A phenylalanine on a helix of the target, an OmpR-family DNA-binding response regulator from Alteromonadaceae, sits at the center of the site addressed by an 83-residue, three-helix minibinder. All structures and changes in binding described here are computed, not measured.

Target sequence: MQSLSILVVEDNRDIAENLVNFLEDCGHEVDAIHSGNRAHQLLSINQYDVLCLDVMLPGMDGFTLARKVRNELNLSIPILFMTARDTLEDKVEGFTFGGDDYLTKPFDLQEVELRISALARRAYGNVTNRLLVGQWRIEFSRLQLFHRDEAIKTTQTGFNIFKQLALNYPNLVSRQALERSLWGELPPASDALRSHIFALRKAIREATTHDAIETVHGLGFRLVVE

Starting binder: SDMEETIERVIRLLRILKGEFENYRDTGIFSEATIRSLEYRLDMIEYLLKELPDNEEIQRILEEMKEILEELKEKYEEREARQ

In silico complex, binder last:
Amino acid sequence: MQSLSILVVEDNRDIAENLVNFLEDCGHEVDAIHSGNRAHQLLSINQYDVLCLDVMLPGMDGFTLARKVRNELNLSIPILFMTARDTLEDKVEGFTFGGDDYLTKPFDLQEVELRISALARRAYGNVTNRLLVGQWRIEFSRLQLFHRDEAIKTTQTGFNIFKQLALNYPNLVSRQALERSLWGELPPASDALRSHIFALRKAIREATTHDAIETVHGLGFRLVVE
Amino acid sequence: SDMEETIERVIRLLRILKGEFENYRDTGIFSEATIRSLEYRLDMIEYLLKELPDNEEIQRILEEMKEILEELKEKYEEREARQ
């Protein structure tokens, strides 16, 4: 299950609360705001993975907000419009002003989550600013790793190793692919990957008493969760 | 007619969207995620426009946007190659 940071912009407080509760139950971190102007301010200082945006907002409407997100804030985050408007030109207008998908009101909350997940997968290749795998939380831009919400100290290289394993969970990551991800075409002269894996395992075991990294001899490594 | 009004509205909207494509080309401020979003949005618009009769202005604008999109992809690839 992929955790996303979602901003819901909806002036109807019952609809907003229902969306927040449902999306949080799905494992996402969700903020709600009830006006386009305040949403614009929030987006300028906070990072979100997906924007769920009602078209009919007081003051700055949803189309205007989306256009400002693209042209003024230069953000490419996926935008899901939520709208009562469903004509052909309304749909074209949504995509024109920066929307990546839309939902017609009234909508099924399960469909909202499915569309949000599809948008994120298309935009990020199933990668967001954070990832949840089992009891692990990986904060990509902050280079922070958590287990059961307790921070795990890692080196930058150790974090990047864990990130690659988590992104490919439950699948194996080959030694070659991991080395390429860490150092490109010019790896260190020594077998540095083995040393960094050893240090990462030690840090994890000391912090959690678990061995989260499995070596598949001759092939590579994978993340193993509880 | 209602169809003619719909086509006129679509043309105006496509010109607005082309302006966004041009802004990314001209400023150079875009990411891989930007390109993915633009490509998907354009694909969805083309799908929706299958409901309309063929229109020369619509097709011209769509082709211009596709050309800009390819230019953005080339610039992005050049930037990645320089890293």
């Amino acid at each position: 299950m992929q955790s996303l940071s979602i901003l819901v912009v909806e002036d109807n407080r019952d609809i907003a609360e229902n969306l927040v509760n449902f999306l949080e139950d799905c494992g996402h971190e969700v903020d709600a705001i009830h006006s386009g102007n305040r949403a614009h301010q929030l987006l300028s200082i906070n990072q979100y993975d997906v924007l769920c945006l009602d078209v009919m907002l007081p003051g700055m409407d949803g189309f205007t907000l989306a256009r400002k997100v693209r042209n003024e804030l230069n953000l490419s985050i996926p935008i899901l419009f939520m709208t009562a408007r469903d004509t052909l030109e309304d749909k074209v207008e949504g995509f024109t002003f920066g929307g990546d998908d839309y939902l017609t009101k009234p909508f099924d909350l399960q469909e909202v989550e499915l569309r949000i997940s599809a948008l994120a997968r298309r935009a990020y290749g199933n990668v967001t600013n954070r990832l949840l795998v089992g009891q692990w939380r990986i904060e990509f831009s902050r280079l922070q790793l958590f287990h059961r919400d307790e921070a795990i100290k890692t080196t930058q290289t150790g974090f990047n190793i864990f990130k690659q394993l988590a992104l490919n969970y439950p699948n194996l990551v080959s030694r070659q692919a991991l080395e390429r991800s860490l150092w490109g075409e010019l790896p260190p002269a020594s077998d540095a990957l083995r040393s960094h894996i050893f240090a990462l395992r030690k840090a994890i075991r000391e912090a959690t008493t678990h061995d989260a990294i499995e070596t598949v001899h001759g092939l590579g490594f994978r993340l193993v969760v509880e | 007619s209602d169809m003619e009004e719909t086509i006129e509205r679509v043309i105006r909207l496509l010109r607005i969207l082309k302006g966004e494509f041009e802004n990314y080309r001209d400023t150079g401020i875009f990411s891989e995620a930007t390109i993915r979003s633009l490509e998907y949005r354009l694909d969805m618009i083309e799908y929706l426009l299958k409901e309309l009769p063929d229109n020369e202005e619509i097709q011209r604008i769509l082709e211009e946007m596709k050309e800009i999109l390819e230019e953005l992809k080339e610039k992005y690839e050049e930037r990645e190659a320089r890293q």

That phenylalanine, F95, meets M44, I45 and L48 of binder helix 2, while L13, I16 and L17 of binder helix 1 gather around target T96. Substitutions always refer to the binder, and each variant is built on and compared with the current lead, initially the starting design.

R9H/L17H sharply reduces predicted binding. In the current lead, these helix 1 positions rest against target E89 and T96, respectively. The variant cannot be placed reliably on the target, and the effects of the two histidines cannot be separated.

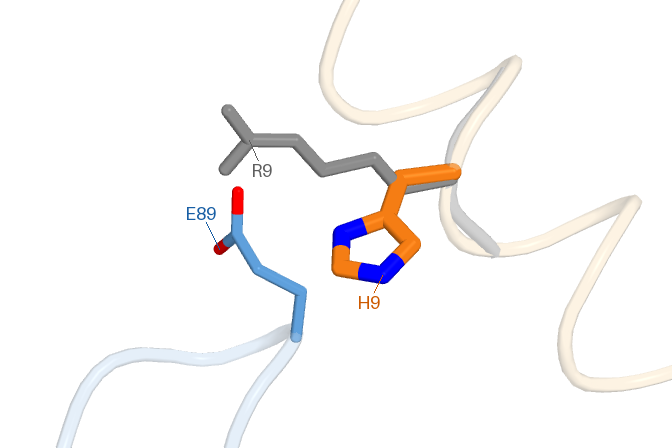
R9H near target E89, with the variant overlaid on the earlier pose; the old side chain is gray, the new one orange and target residues blue. The close-ups each come from a single predicted structure, whose polar contacts are dashed; some don't hold up in repeat predictions, and the text doesn't count them.

M44L, in helix 2, is computed to be unfavorable. Leucine still touches target F95, but neighboring binder I45 loses contact with target V92. The flexible, unbranched methionine may fit this hydrophobic cluster better.

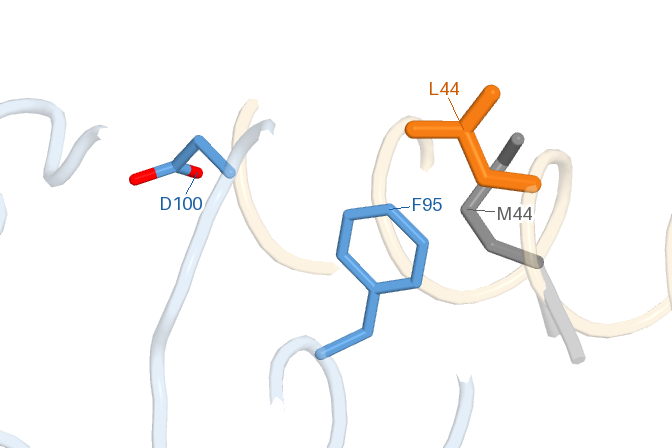
M44L with target F95 and D100.

With R41Q, computed binding goes down steeply. Binder R41, on helix 2, hydrogen-bonds to the backbone of target F95 and T96 and lies against G98, despite the nearby positive charge of target R70. Glutamine yields no dependable pose, perhaps because it lacks arginine's reach and array of hydrogen-bond donors.

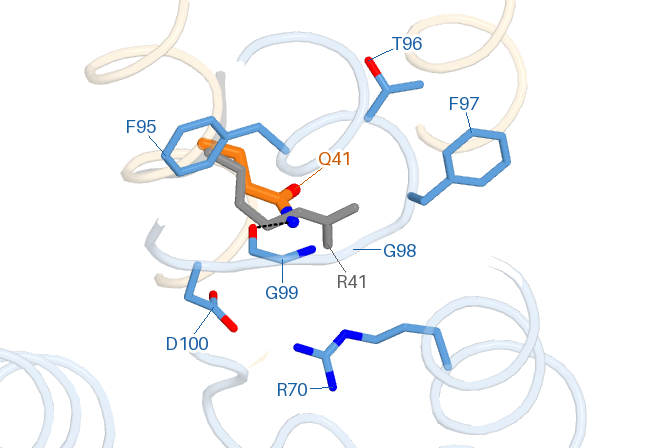
R41Q with target R70 and the stretch from F95 to D100.

R41S also greatly underperforms in silico. Serine is much too short to be expected to reproduce arginine's backbone hydrogen bonds, and the binder's placement is again uncertain. Those bonds appear to outweigh any repulsion from target R70.

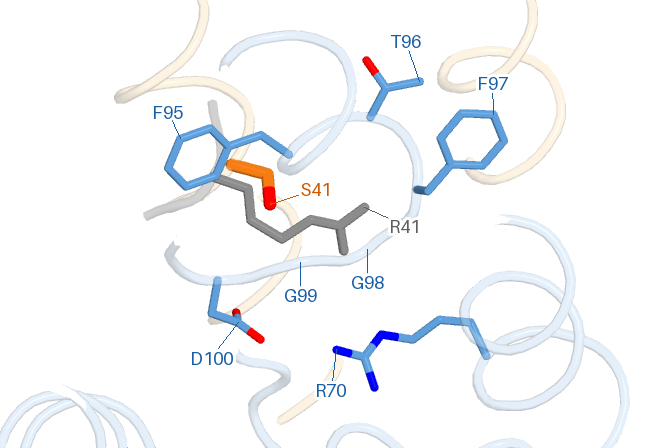
R41S with target R70, F95, T96 and G98.

S37N/R79Y improves predicted binding and becomes the current lead. On helix 2, serine only grazes target R70 and D100, whereas the longer asparagine hydrogen-bonds to D100. Binder E20 also gains contact with target N71, and binder Y24 bonds to the backbone of R70. Position 79, on helix 3, makes no persistent contact, so N37 is the likelier contributor, though it is not tested alone.

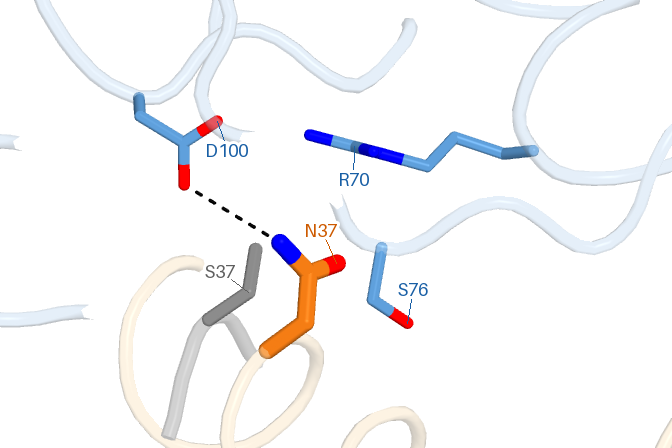
S37N with target R70, S76 and D100.

Predicted binding is much stronger with Y40H, which is carried forward. The helix 2 tyrosine simply rests against target D100 and R122. In a shifted pose, histidine keeps both contacts and adds hydrogen bonds to R122 and the backbone of D100. Its smaller ring, able to donate and accept hydrogen bonds, seems well suited to this polar patch.

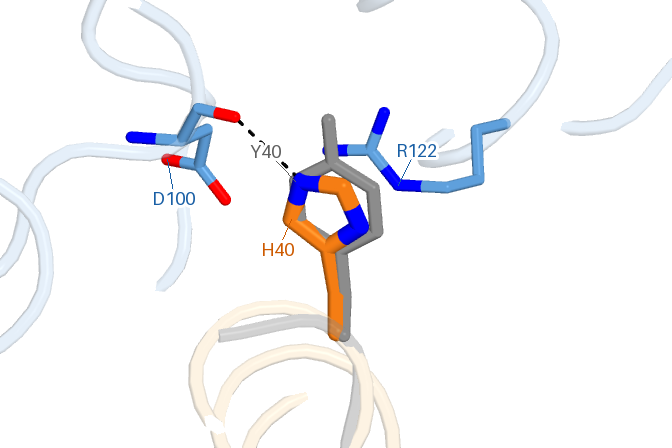
Y40H with target D100 and R122, the old binder overlaid on the new pose.

R41Q/L52Y is computed to be highly unfavorable. It replaces both the backbone-binding arginine and a loop leucine that touches target L88, and no credible pose emerges. The earlier R41Q result suggests that losing arginine is enough to explain this, leaving the tyrosine's effect unknown.

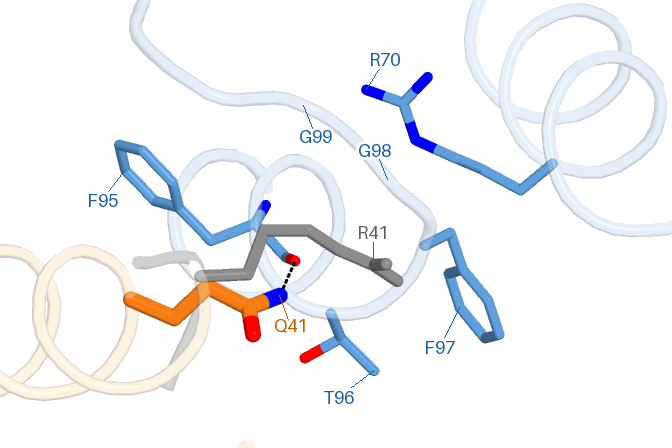
R41Q with target R70 and the stretch from F95 to G99.

E20I weakens predicted binding. The helix 1 glutamate now only skims target R70, N71 and T96, and isoleucine retains just a faint contact with T96. The pose moves and binder L13 loses target T96, so the cost may be indirect.

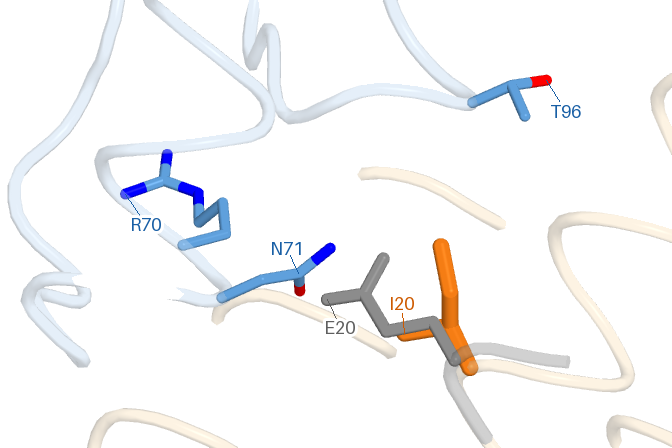
E20I with target R70, N71 and T96.

Computed binding also goes down with E20H/E51I. Histidine brushes target N71, T96 and F97, while isoleucine on helix 2 makes fuller contact with target L88 than glutamate does. Binder L13 again separates from T96, a loss that may outweigh the added packing.

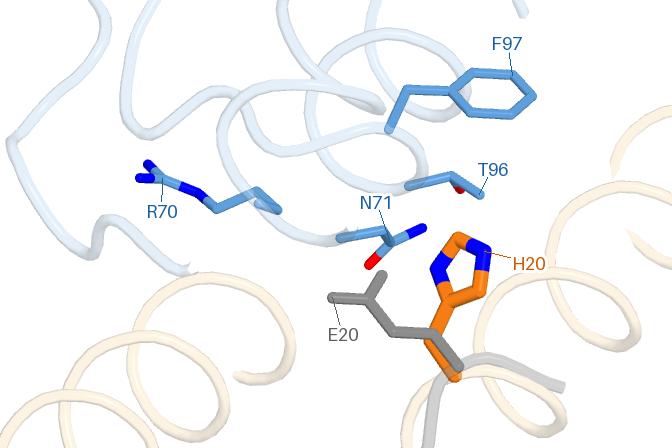
E20H with target R70, N71, T96 and F97.

R9K/L13T/I45V underperforms in silico by a wide margin. In the current lead, R9 lies against target E89 and forms a salt bridge with E93; lysine loses the bridge and scarcely reaches E89. Binder T13 still meets target V92, E93 and T96, and binder V45 still meets F95, but both smaller side chains probably bury less nonpolar surface. Any of the three could contribute.

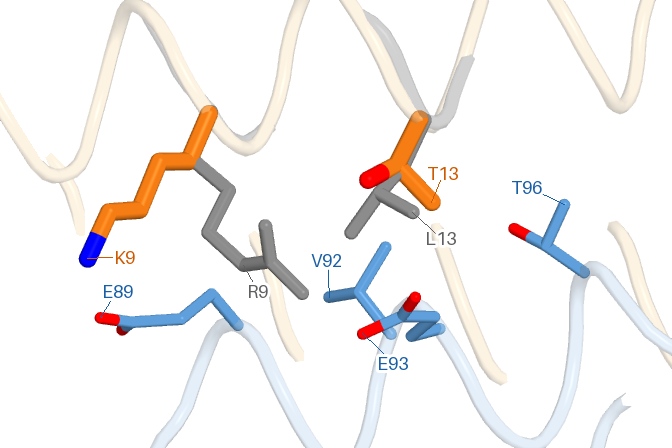
L13T and R9K with target E89, V92, E93 and T96, the old binder overlaid on the new pose.

I45F greatly reduces predicted binding. Isoleucine sits directly against target F95, and its replacement leaves the binder without a well-defined placement. The aromatic ring is plausibly too bulky for this space.

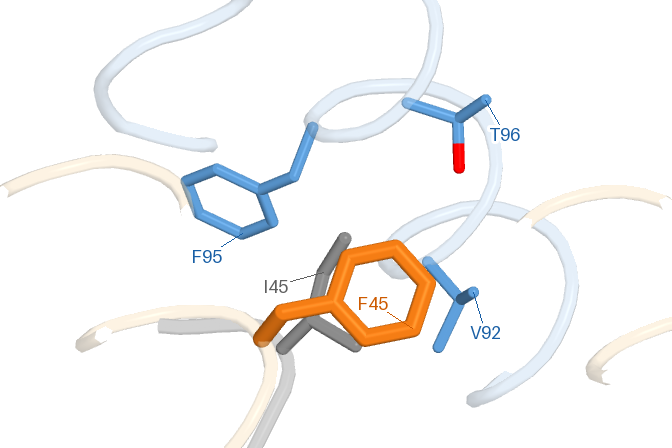
I45F with target V92, F95 and T96.

Predicted binding is weaker for L48I/L52H. Binder L48 spans target L88, K91, V92 and F95, whereas isoleucine misses V92 in a shifted pose. Histidine keeps the loop's contact with target L88, which binder L49 now touches too. Altered branching at 48 or added polarity at 52 may fit this largely nonpolar surface less well.

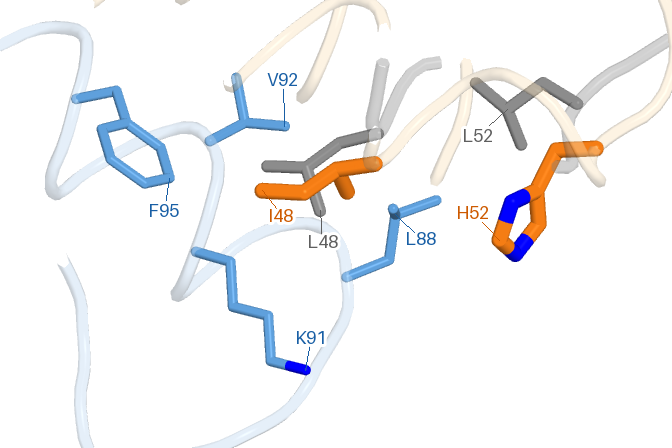
L48I and L52H with target L88, K91, V92 and F95.

Y24R/T34H/L72I outperforms the current lead in silico and replaces it. On helix 1, arginine preserves the hydrogen bond that tyrosine makes to the backbone of target R70 and adds one to N74. On helix 2, threonine hardly reaches target S76, while histidine rests against it and bonds to the backbone of N74. The pose shifts, and position 72 on helix 3 remains without a lasting contact. Closer engagement of the target loop is the likely explanation, although no substitution is isolated.

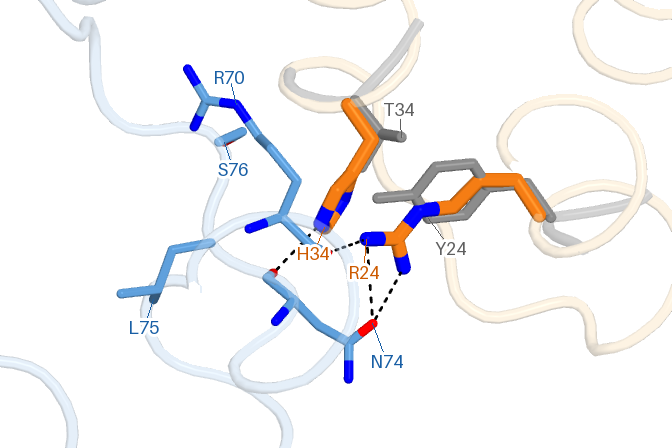
Y24R and T34H with target R70, N74, L75 and S76, the old binder overlaid on the new pose.

E20Q/E32D/R82H sends computed binding sharply down. Glutamine trades glutamate's glancing contacts for a hydrogen bond to the backbone of target T96. Position 32 on helix 2, previously unengaged, touches target T128 and bonds to the backbone of N129, while position 82 on helix 3 stays unengaged. Binder F30 and Y76 also pick up target L132 and R130, respectively, outside the main site. These added contacts do not explain the decline.

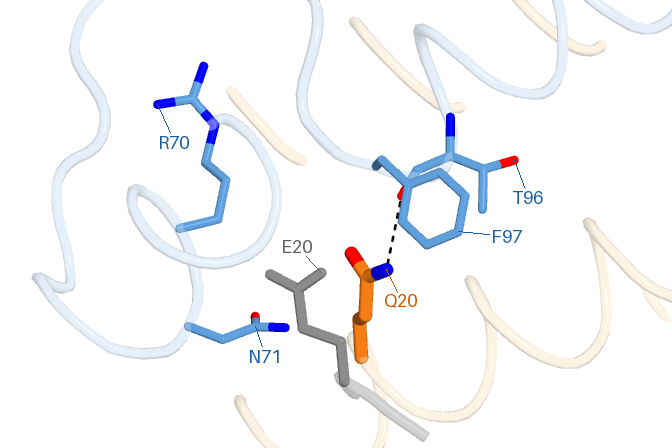
E20Q with target R70, N71, T96 and F97.

S31E leaves predicted binding essentially unchanged and is not retained. Neither side chain at this loop position engages the target consistently. Binder H34 loses its contact with target S76, at little apparent cost.

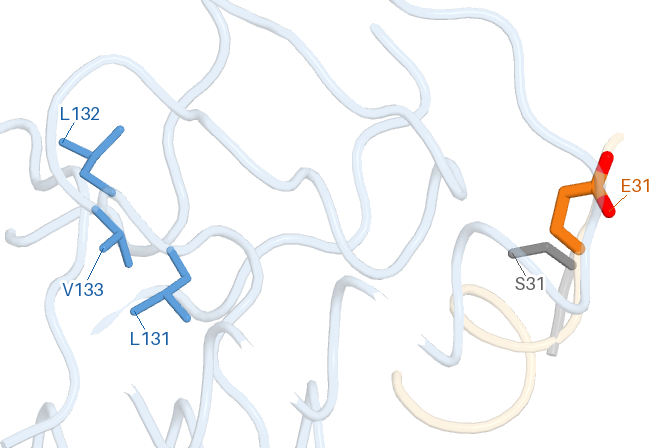
S31E with target L131, L132 and V133.

I16E/N37D/E80A is computed to be unfavorable. Binder E16 keeps isoleucine's contacts with target T96 and F97 and adds a salt bridge to R67. Binder D37 pairs with target R70, but gives up the hydrogen bond to D100 and puts a negative charge beside it. Position 80 on helix 3 has no stable contact either way. Repulsion from D100, or the cost of partly burying E16, may exceed the value of the new bridges.

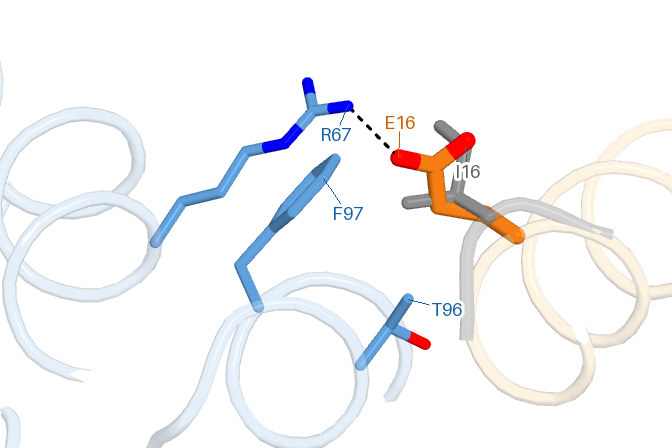
I16E with target R67, T96 and F97.

With N37Q/R41V, predicted binding is far weaker. Glutamine loses the hydrogen bond to target D100, and valine touches F95 but cannot make arginine's backbone bonds. As the pose shifts, binder R24 loses its bonds to target R70 and N74, and binder I16 leaves target F97. New contacts with target E89, R122 and A123 apparently do not compensate.

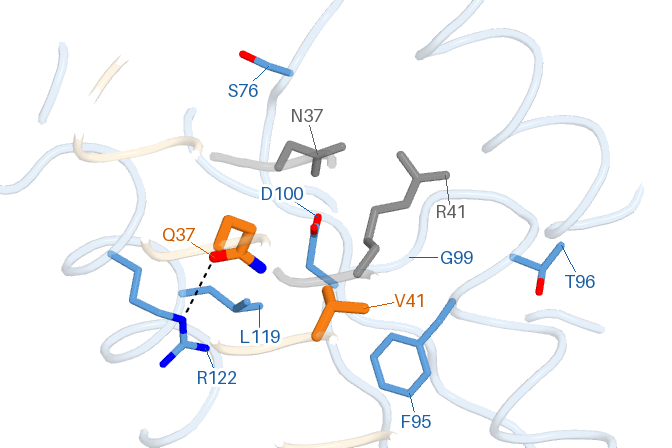
R41V and N37Q with target F95, T96, D100 and R122.

T6K is about neutral in silico, so the current lead stands. The helix 1 threonine both touches and hydrogen-bonds to target E89. Lysine keeps only the packing, which suggests that this peripheral bond is dispensable.

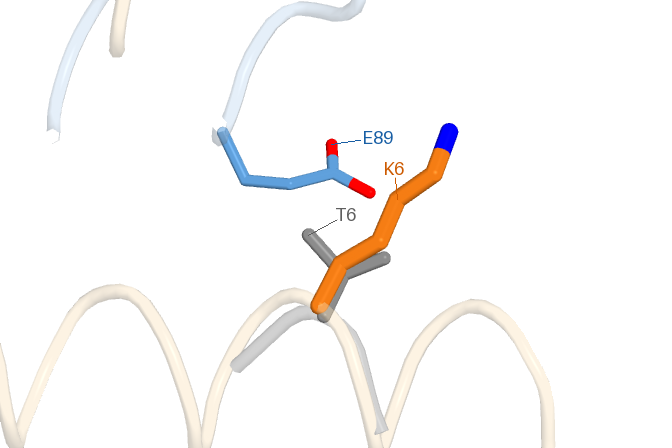
T6K with target E89.

The best design overall carries Y24R/T34H/S37N/Y40H/L72I/R79Y. Its predicted binding is much stronger than that of the starting design, and its interface is modelled with confidence.

Final binder: SDMEETIERVIRLLRILKGEFENRRDTGIFSEAHIRNLEHRLDMIEYLLKELPDNEEIQRILEEMKEILEEIKEKYEEYEARQ

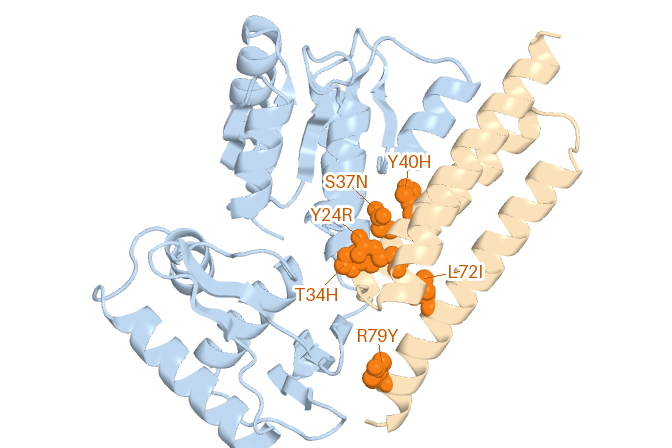
The final complex, with the target in pale blue, the binder in pale orange and side chains that differ from the start as orange spheres.

Against this target, the predictions favor a closely fitted hydrophobic core bordered by hydrogen bonds. Binder M44, I45, L48 and L52 cover the surface formed by target L88, V92 and F95, while binder L13, I16 and L17 surround T96. Arginine at 41, bonded to the backbone of target F95 and T96, and histidine at 40, bonded to D100 and R122, have the clearest support from single substitutions. Combined variants suggest a short neutral amide at 37 facing target D100, arginine at 24 and histidine at 34 facing the N74 loop, and arginine at 9 facing the acidic E89, D90 and E93.

The predictions disfavor replacing binder R41, placing an aromatic ring at 45, or exchanging methionine for leucine at 44. Less directly, they argue against shrinking or reshaping the other core side chains and against an acid beside target D100. Glutamate is best kept at 20 despite its sparse contacts, and an added salt bridge or peripheral contact is no assurance of stronger predicted binding.